Client: Which surface does this nanobody cover on its target, a DUF4375 domain-containing protein?

Target: MPDLDATEVWDRAIEYLADGLPEDAGYGDRHLTEALSVNGAIEANGMEQVFEAHDLAEAIIAFHWFGLVDVAEFLEEAPSRIGTNLDEDEEEDASNEYYDLEVVDRLAEALEEKLETNPEAFLPL

Starting nanobody: QVQLQESGGGLVQAGGSLRLSCAASGSTSGIKLMDWDRQAPGKQRELVATITSSGITEYADSVKGRFTISRDNAKNTVYLQMNSLKPEDTAVYYCNAKVEDSSGYVDEYWGQGTQVTVSS

The two are predicted to dock like this:
């Protein structure tokens, strides 16, 4: 078994959000960090702000890489479907659509799987 | 089931170009993501370029500006145009596909790889 612990890899990616991704990070670390960045931005700022302020391409690819196809496709189609200039009720509805995907729990499970199948994608601890 | 067949590898001088192809066959409608990965002797496999079924692309920093991934939907084929090749690009290049089945599970398929050798 590779000597990588999912909790430690996850916590390291959270630190990367604050400190920046190191140049020698693995491509799995990049994907995890991008997915967590968009998730955190949605939780902090709501759906509309994220659609206006973020380039979602890297997160879309990251969610595909983790096998979370429905999350990736939601992020790709939602900006045009949901739109902008949302009132409070519309923003709440959009957020509930996102929260129904259970992204954080599913990403944590996917990370455990990737550490078994693609340990080379992650920087050693 | 998806089968992937790479072609286009070979020997080229530094500064030259090659174009790799990856033809997908079988149950290709569920393909969501296709990658080019590479593995040099004594090194870990690394992701080189990625393309989604909708055309979104991403590249490793080491190849940005030199390599271009593209796809031809009619042929179910993904290409990697490699320009300005360097000796450090020498590796076996693998095609990979992530495919969602009718039950929502995502399976991963690999080609057998094609050797690219860049001489100085």
């Amino acid at each position: 078994m590779p000597d990588l612990d999912a909790t430690e890899v996850w916590d390291r990616a959270i630190e990367y959000l604050a400190d920046g991704l190191p140049e020698d990070a693995g491509y799995g670390d990049r994907h995890l960090t991008e997915a967590l960045s968009v998730n955190g931005a949605i939780e902090a700022n709501g759906m509309e702000q994220v659609f206006e302020a973020h380039d979602l391409a890297e997160a879309i690819i990251a969610f595909h890489w983790f096998g979370l196809v429905d999350v990736a496709e939601f992020l790709e189609e939602a900006p045009s479907r949901i739109g902008t200039n949302l009132d409070e009720d519309e923003e709440e509805d959009a957020s509930n659509e996102y929260y129904d995907l259970e992204v954080v729990d599913r990403l944590a499970e996917a990370l455990e799987e990737k550490l078994e199948t693609n340990p080379e994608a992650f920087l050693p601890l | 089931q998806v089968q992937l067949q790479e072609s286009g590898g070979g020997l080229v001088q530094a500064g030259g170009s090659l174009r790799l192809s990856c033809a997908a066959s079988g149950s290709t409608s569920g393909i969501k993501l296709m990658d080019w990965d590479r593995q040099a002797p004594g090194k870990q496999r690394e992701l080189v370029a990625t393309i989604t079924s909708s055309g979104i692309t991403e590249y490793a920093d080491s190849v940005k500006g030199r390599f271009t991934i593209s796809r031809d939907n009619a042929k179910n084929t993904v290409y990697l145009q490699m320009n300005s090749l360097k000796p450090e690009d020498t590796a076996v290049y693998y095609c990979n596909a992530k495919v969602e089945d009718s039950s929502g599970y995502v399976d991963e398929y690999w080609g057998q790889g094609t050797q690219v050798t860049v001489s100085s």

Consultant: It covers a mostly helical face, with exposed hydrophobic and aromatic side chains among charged ones. All structures and binding outcomes here come from computation, not measurement. Numbering runs sequentially along each chain, without an antibody scheme.

Client: In the binder's CDR3, K98 rests against target W65, close to target K114. What does K98H do?

Consultant: It is predicted to strengthen binding greatly, so this variant becomes the template for further mutations. H98 still meets target W65, while binder K32 gains contact with target H64 and binder D61 loses a salt bridge to target R30. Mostly neutral histidine probably relieves the repulsion between the lysines while offering the tryptophan a flat ring.

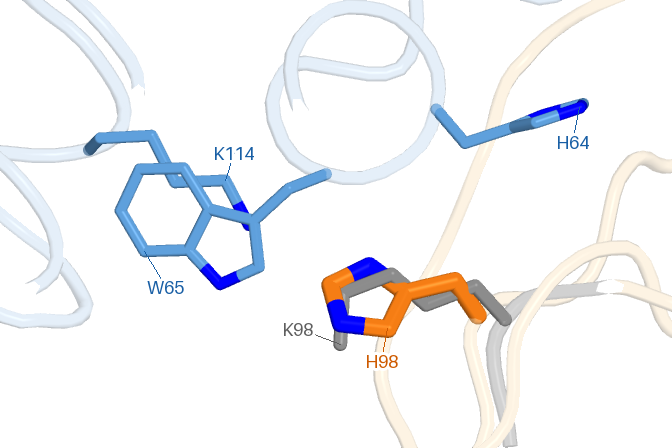
K98H is shown with the old side chain gray, the new one orange, and target H64, W65 and K114 blue. These views use one predicted model apiece and draw its polar contacts as dashes; the description keeps to bonds found in a majority of the models.

Client: What about K32A+T50I+I56P+E58L? K32 touches target H64 and V69 and pairs with target E73. I56 lies against target A57, I60, I61 and E76. Binder T50 and E58 meet target I61, with the glutamate also pairing with target R30 near the target's own E58.

Consultant: This combination is predicted to weaken binding sharply. No reliable bound arrangement emerges. Lost salt bridges or a proline-distorted CDR2 could be responsible, but the mutations cannot be separated.

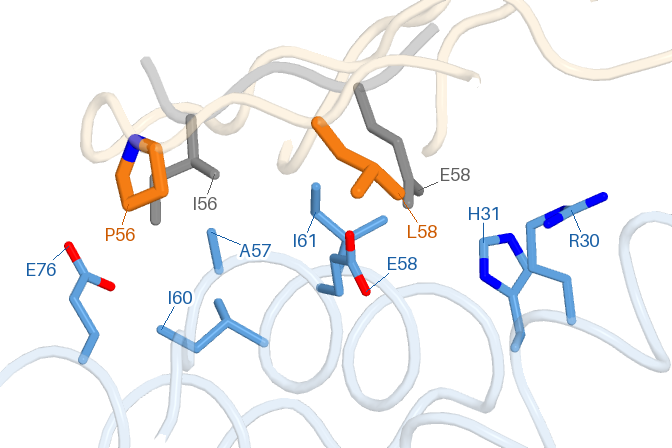
E58L and I56P are shown with target R30, H31, A57, E58, I60, I61 and E76.

Client: E108 in CDR3 makes a salt bridge to target K114 and a hydrogen bond to target N118. How does E108Q fare?

Consultant: Predicted binding is about unchanged, and the template stays. Glutamine keeps the hydrogen bond without the salt bridge, suggesting that the charge is dispensable.

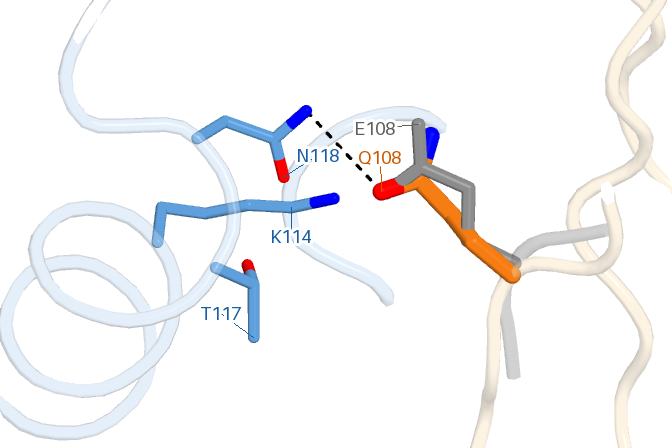
E108Q is shown with target K114, T117 and N118.

Client: And D35Y+S54Y+H98W+E108Y? D35 in CDR1 grazes target W65, H98 leans on that ring, S54 in CDR2 hydrogen-bonds to target E76, and E108 engages target K114 and N118.

Consultant: Together they are predicted to weaken binding severely, and the nanobody cannot be placed with confidence. Four larger aromatic side chains may overcrowd the interface.

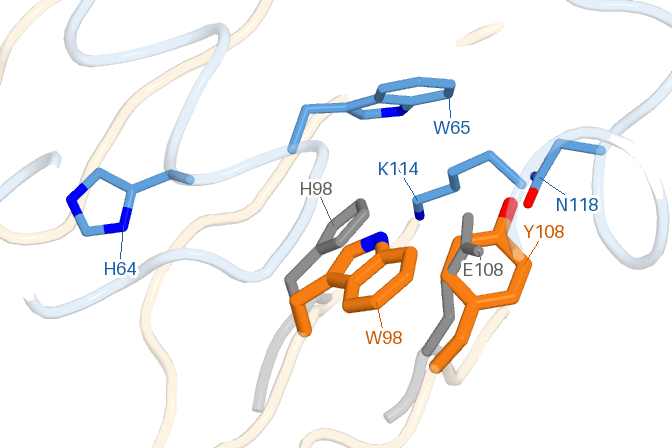
H98W and E108Y are overlaid on the template's pose beside target H64, W65, K114 and N118.

Client: T52 in CDR2 sits against target H64. What happens with T52G?

Consultant: Removing that side chain is predicted to weaken binding greatly. Glycine makes no lasting contact, and binder I56 loses touch with target E76. Threonine likely supplies packing and helps hold the loop's shape.

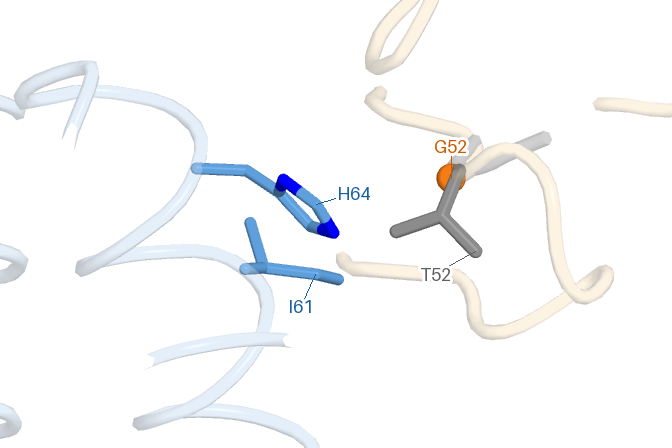
T52G is shown with target I61 and H64.

Client: How about I56T, where CDR2 covers target A57, I60, I61 and E76?

Consultant: It is predicted to weaken binding drastically, leaving no dependable model of the complex. Smaller, more polar threonine probably covers this largely hydrophobic patch poorly.

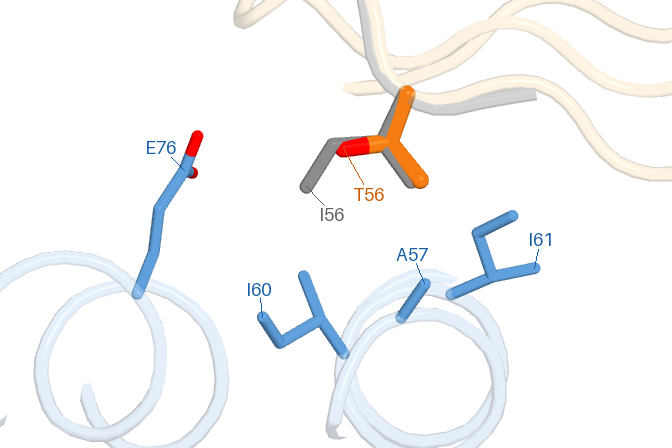
I56T is overlaid on the template's pose beside target A57, I60, I61 and E76.

Client: D107 in CDR3 has no persistent target contact. Does D107S matter?

Consultant: Binding is expected to stay much the same, so the mutation is not kept. Serine finds no steady partner either, which may explain the tolerance. Binder D61 regains its salt bridge to target R30 without evident benefit.

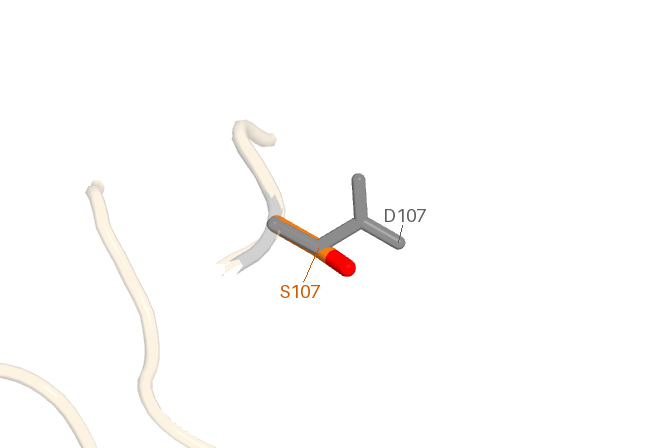
D107S is shown with no target residue near enough to draw.

Client: What of T52P+E58Y+E100F+Y105N? T52 meets target H64, and binder E58 meets target R30 and I61. In CDR3, E100 touches target V69, while Y105 has no regular partner.

Consultant: This variant is predicted to weaken binding by a wide margin. Its placement is uncertain, so contacts cannot explain why. Losing T52 is a plausible contributor, given T52G.

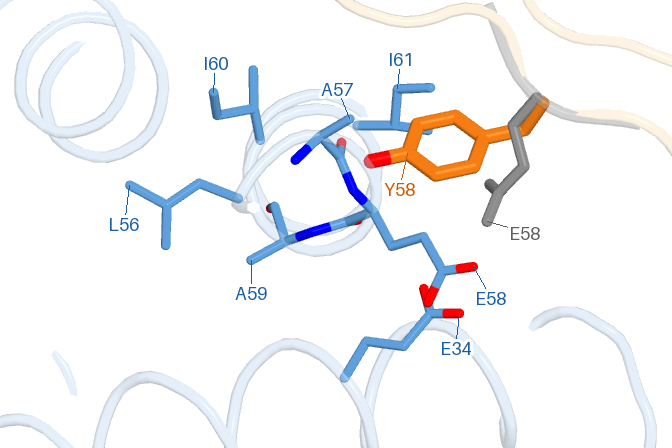
E58Y is overlaid on the template's pose beside target E34, L56, A57, E58, A59, I60 and I61.

Client: Back at the isoleucine over target A57, I60, I61 and E76, what does I56D do?

Consultant: Aspartate is predicted to weaken binding severely, with no well-defined complex. It would put a negative charge against hydrophobic side chains and near target E76, both probably costly.

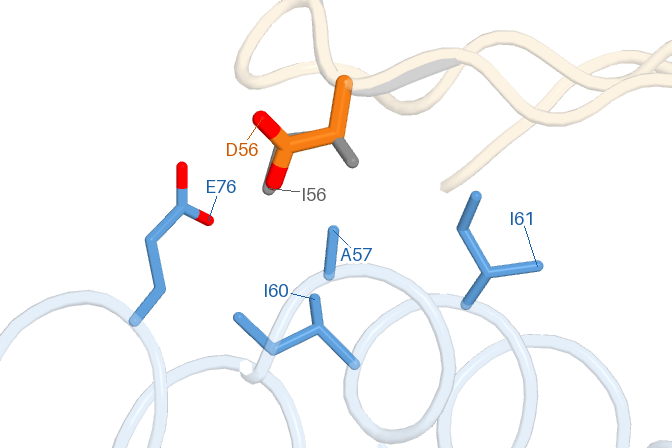
I56D is overlaid on the template's pose beside target A57, I60, I61 and E76.

Client: And E58Q+H98N+Y105N+V106D? Binder E58 contacts target R30 and I61, H98 contacts target W65, Y105 lacks a stable contact, and V106 lies on target G67.

Consultant: The set is predicted to weaken binding greatly, and no convincing docked position appears. Losing the histidine ring or pressing a charge against the target's loop might contribute, though neither is isolated.

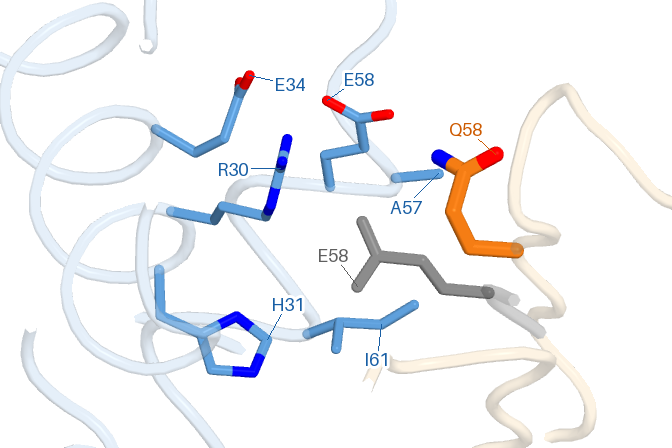
E58Q is shown with target R30, H31, E34, A57, E58 and I61.

Client: How does L33A+D35N+T50G+S54I compare? L33 in CDR1 nestles against target H64 and W65, and D35 brushes the latter. T50 touches target I61, and S54 bonds to target E76.

Consultant: These mutations are predicted to weaken binding sharply. The binding geometry is unresolved, but trimming two packing side chains and removing a hydrogen-bonding hydroxyl could all hurt.

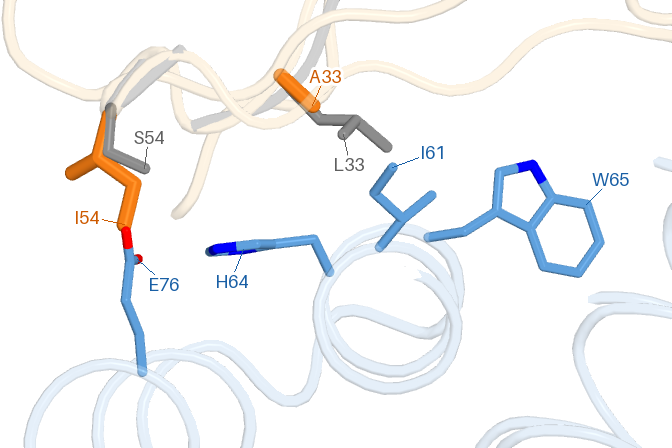
S54I and L33A are overlaid on the template's pose beside target I61, H64, W65 and E76.

Client: What if H98V replaces the histidine lying against target W65?

Consultant: That is predicted to weaken binding greatly. Valine loses the tryptophan contact and only skims target H64. Being uncharged is apparently not enough here, and reach or shape probably matters too.

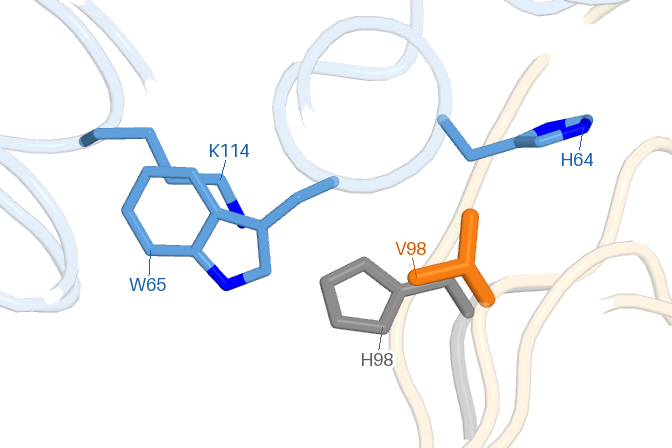
H98V is shown with target H64, W65 and K114.

Client: And L33F, at the leucine touching target H64 and W65?

Consultant: Phenylalanine is predicted to weaken binding drastically, and no trustworthy pose results. Its larger, rigid ring may not fit where leucine does.

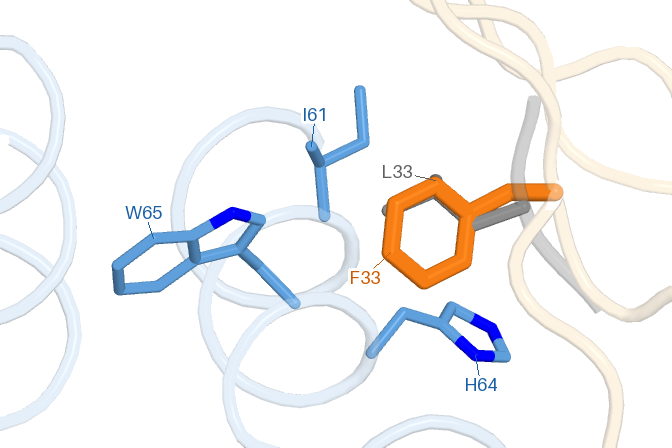
L33F is shown with target I61, H64 and W65.

Client: What about I56L+E100Q+Y105R+E108Q? I56 covers target A57, I60, I61 and E76, and E100 touches target V69. Y105 has no steady partner, and E108 engages target K114 and N118.

Consultant: This variant is predicted to strengthen binding and becomes the template, retaining H98. Binder L56 covers target A57, I60 and I61 but not E76. Q100 stays on target V69, R105 forms a salt bridge with target E113, and Q108 keeps only the bond to target N118. H98 gains a hydrogen bond to target K114, while binder E58 leaves target I61. The new ion pair and reduced negative charge may suit this acidic target, but no single mutation can take the credit.

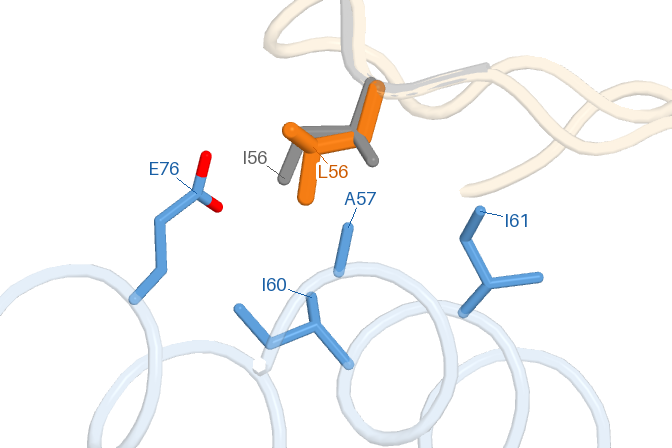
I56L is shown with target A57, I60, I61 and E76.

Client: With binder L56 now on target A57, I60 and I61, what does L56F do?

Consultant: It is predicted to weaken binding, so leucine stays. Phenylalanine keeps those neighbors and adds target E76, so the contacts do not explain the decline. An aliphatic shape may simply fit better.

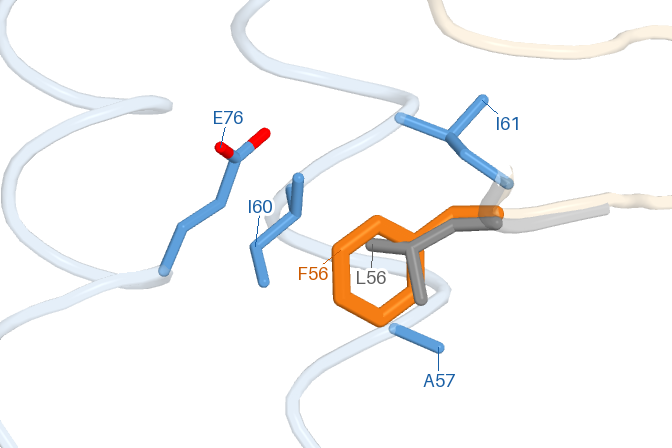
L56F is shown with target A57, I60, I61 and E76.

Client: And L56K+T57P+H98G+Q100E? Binder L56 covers that same patch, and T57 lightly touches target I61. H98 rests on target W65, hydrogen-bonding to its backbone and to target K114, while Q100 meets target V69.

Consultant: Combined, they are predicted to weaken binding severely, with no clear placement on the target. A charge on the hydrophobic patch and the missing histidine are plausible causes.

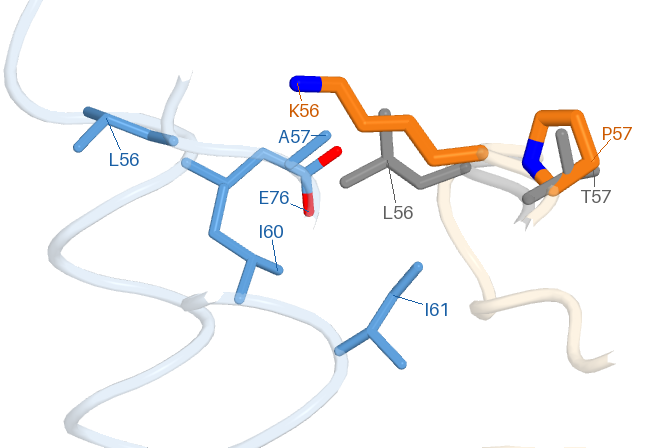
L56K and T57P are overlaid on the template's pose beside target L56, A57, I60, I61 and E76.

Client: Which design is best overall?

Consultant: I56L+K98H+E100Q+Y105R+E108Q, which is predicted to strengthen binding greatly over the start and has a confidently modelled interface.

Final nanobody: QVQLQESGGGLVQAGGSLRLSCAASGSTSGIKLMDWDRQAPGKQRELVATITSSGLTEYADSVKGRFTISRDNAKNTVYLQMNSLKPEDTAVYYCNAHVQDSSGRVDQYWGQGTQVTVSS

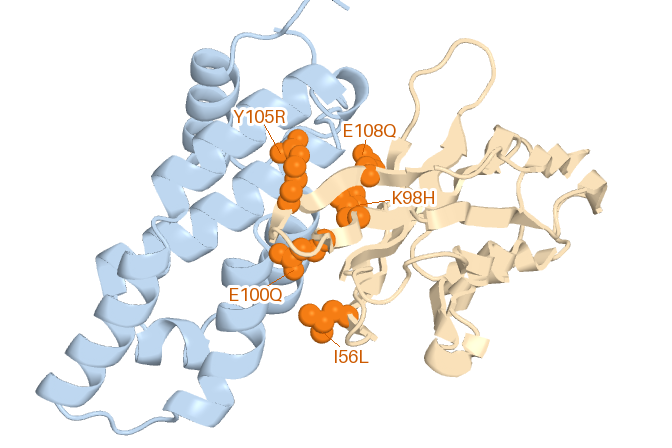
The final complex shows the target in pale blue and the binder in pale orange, with side chains changed from the start as orange spheres.

Client: So what does this target want from a binder?

Consultant: The predictions favor histidine at binder position 98, against target W65 and K114, and leucine or isoleucine at 56, over target A57, I60 and I61. They also favor keeping binder L33 and T52 against target H64. Arginine at 105 facing target E113 and glutamines at 100 and 108 are favored only as part of a combination.

They disfavor lysine or valine at 98, threonine, aspartate or phenylalanine at 56, glycine at 52 and phenylalanine at 33. Variants with CDR2 prolines or several added aromatics also fare poorly, though the individual causes remain unresolved.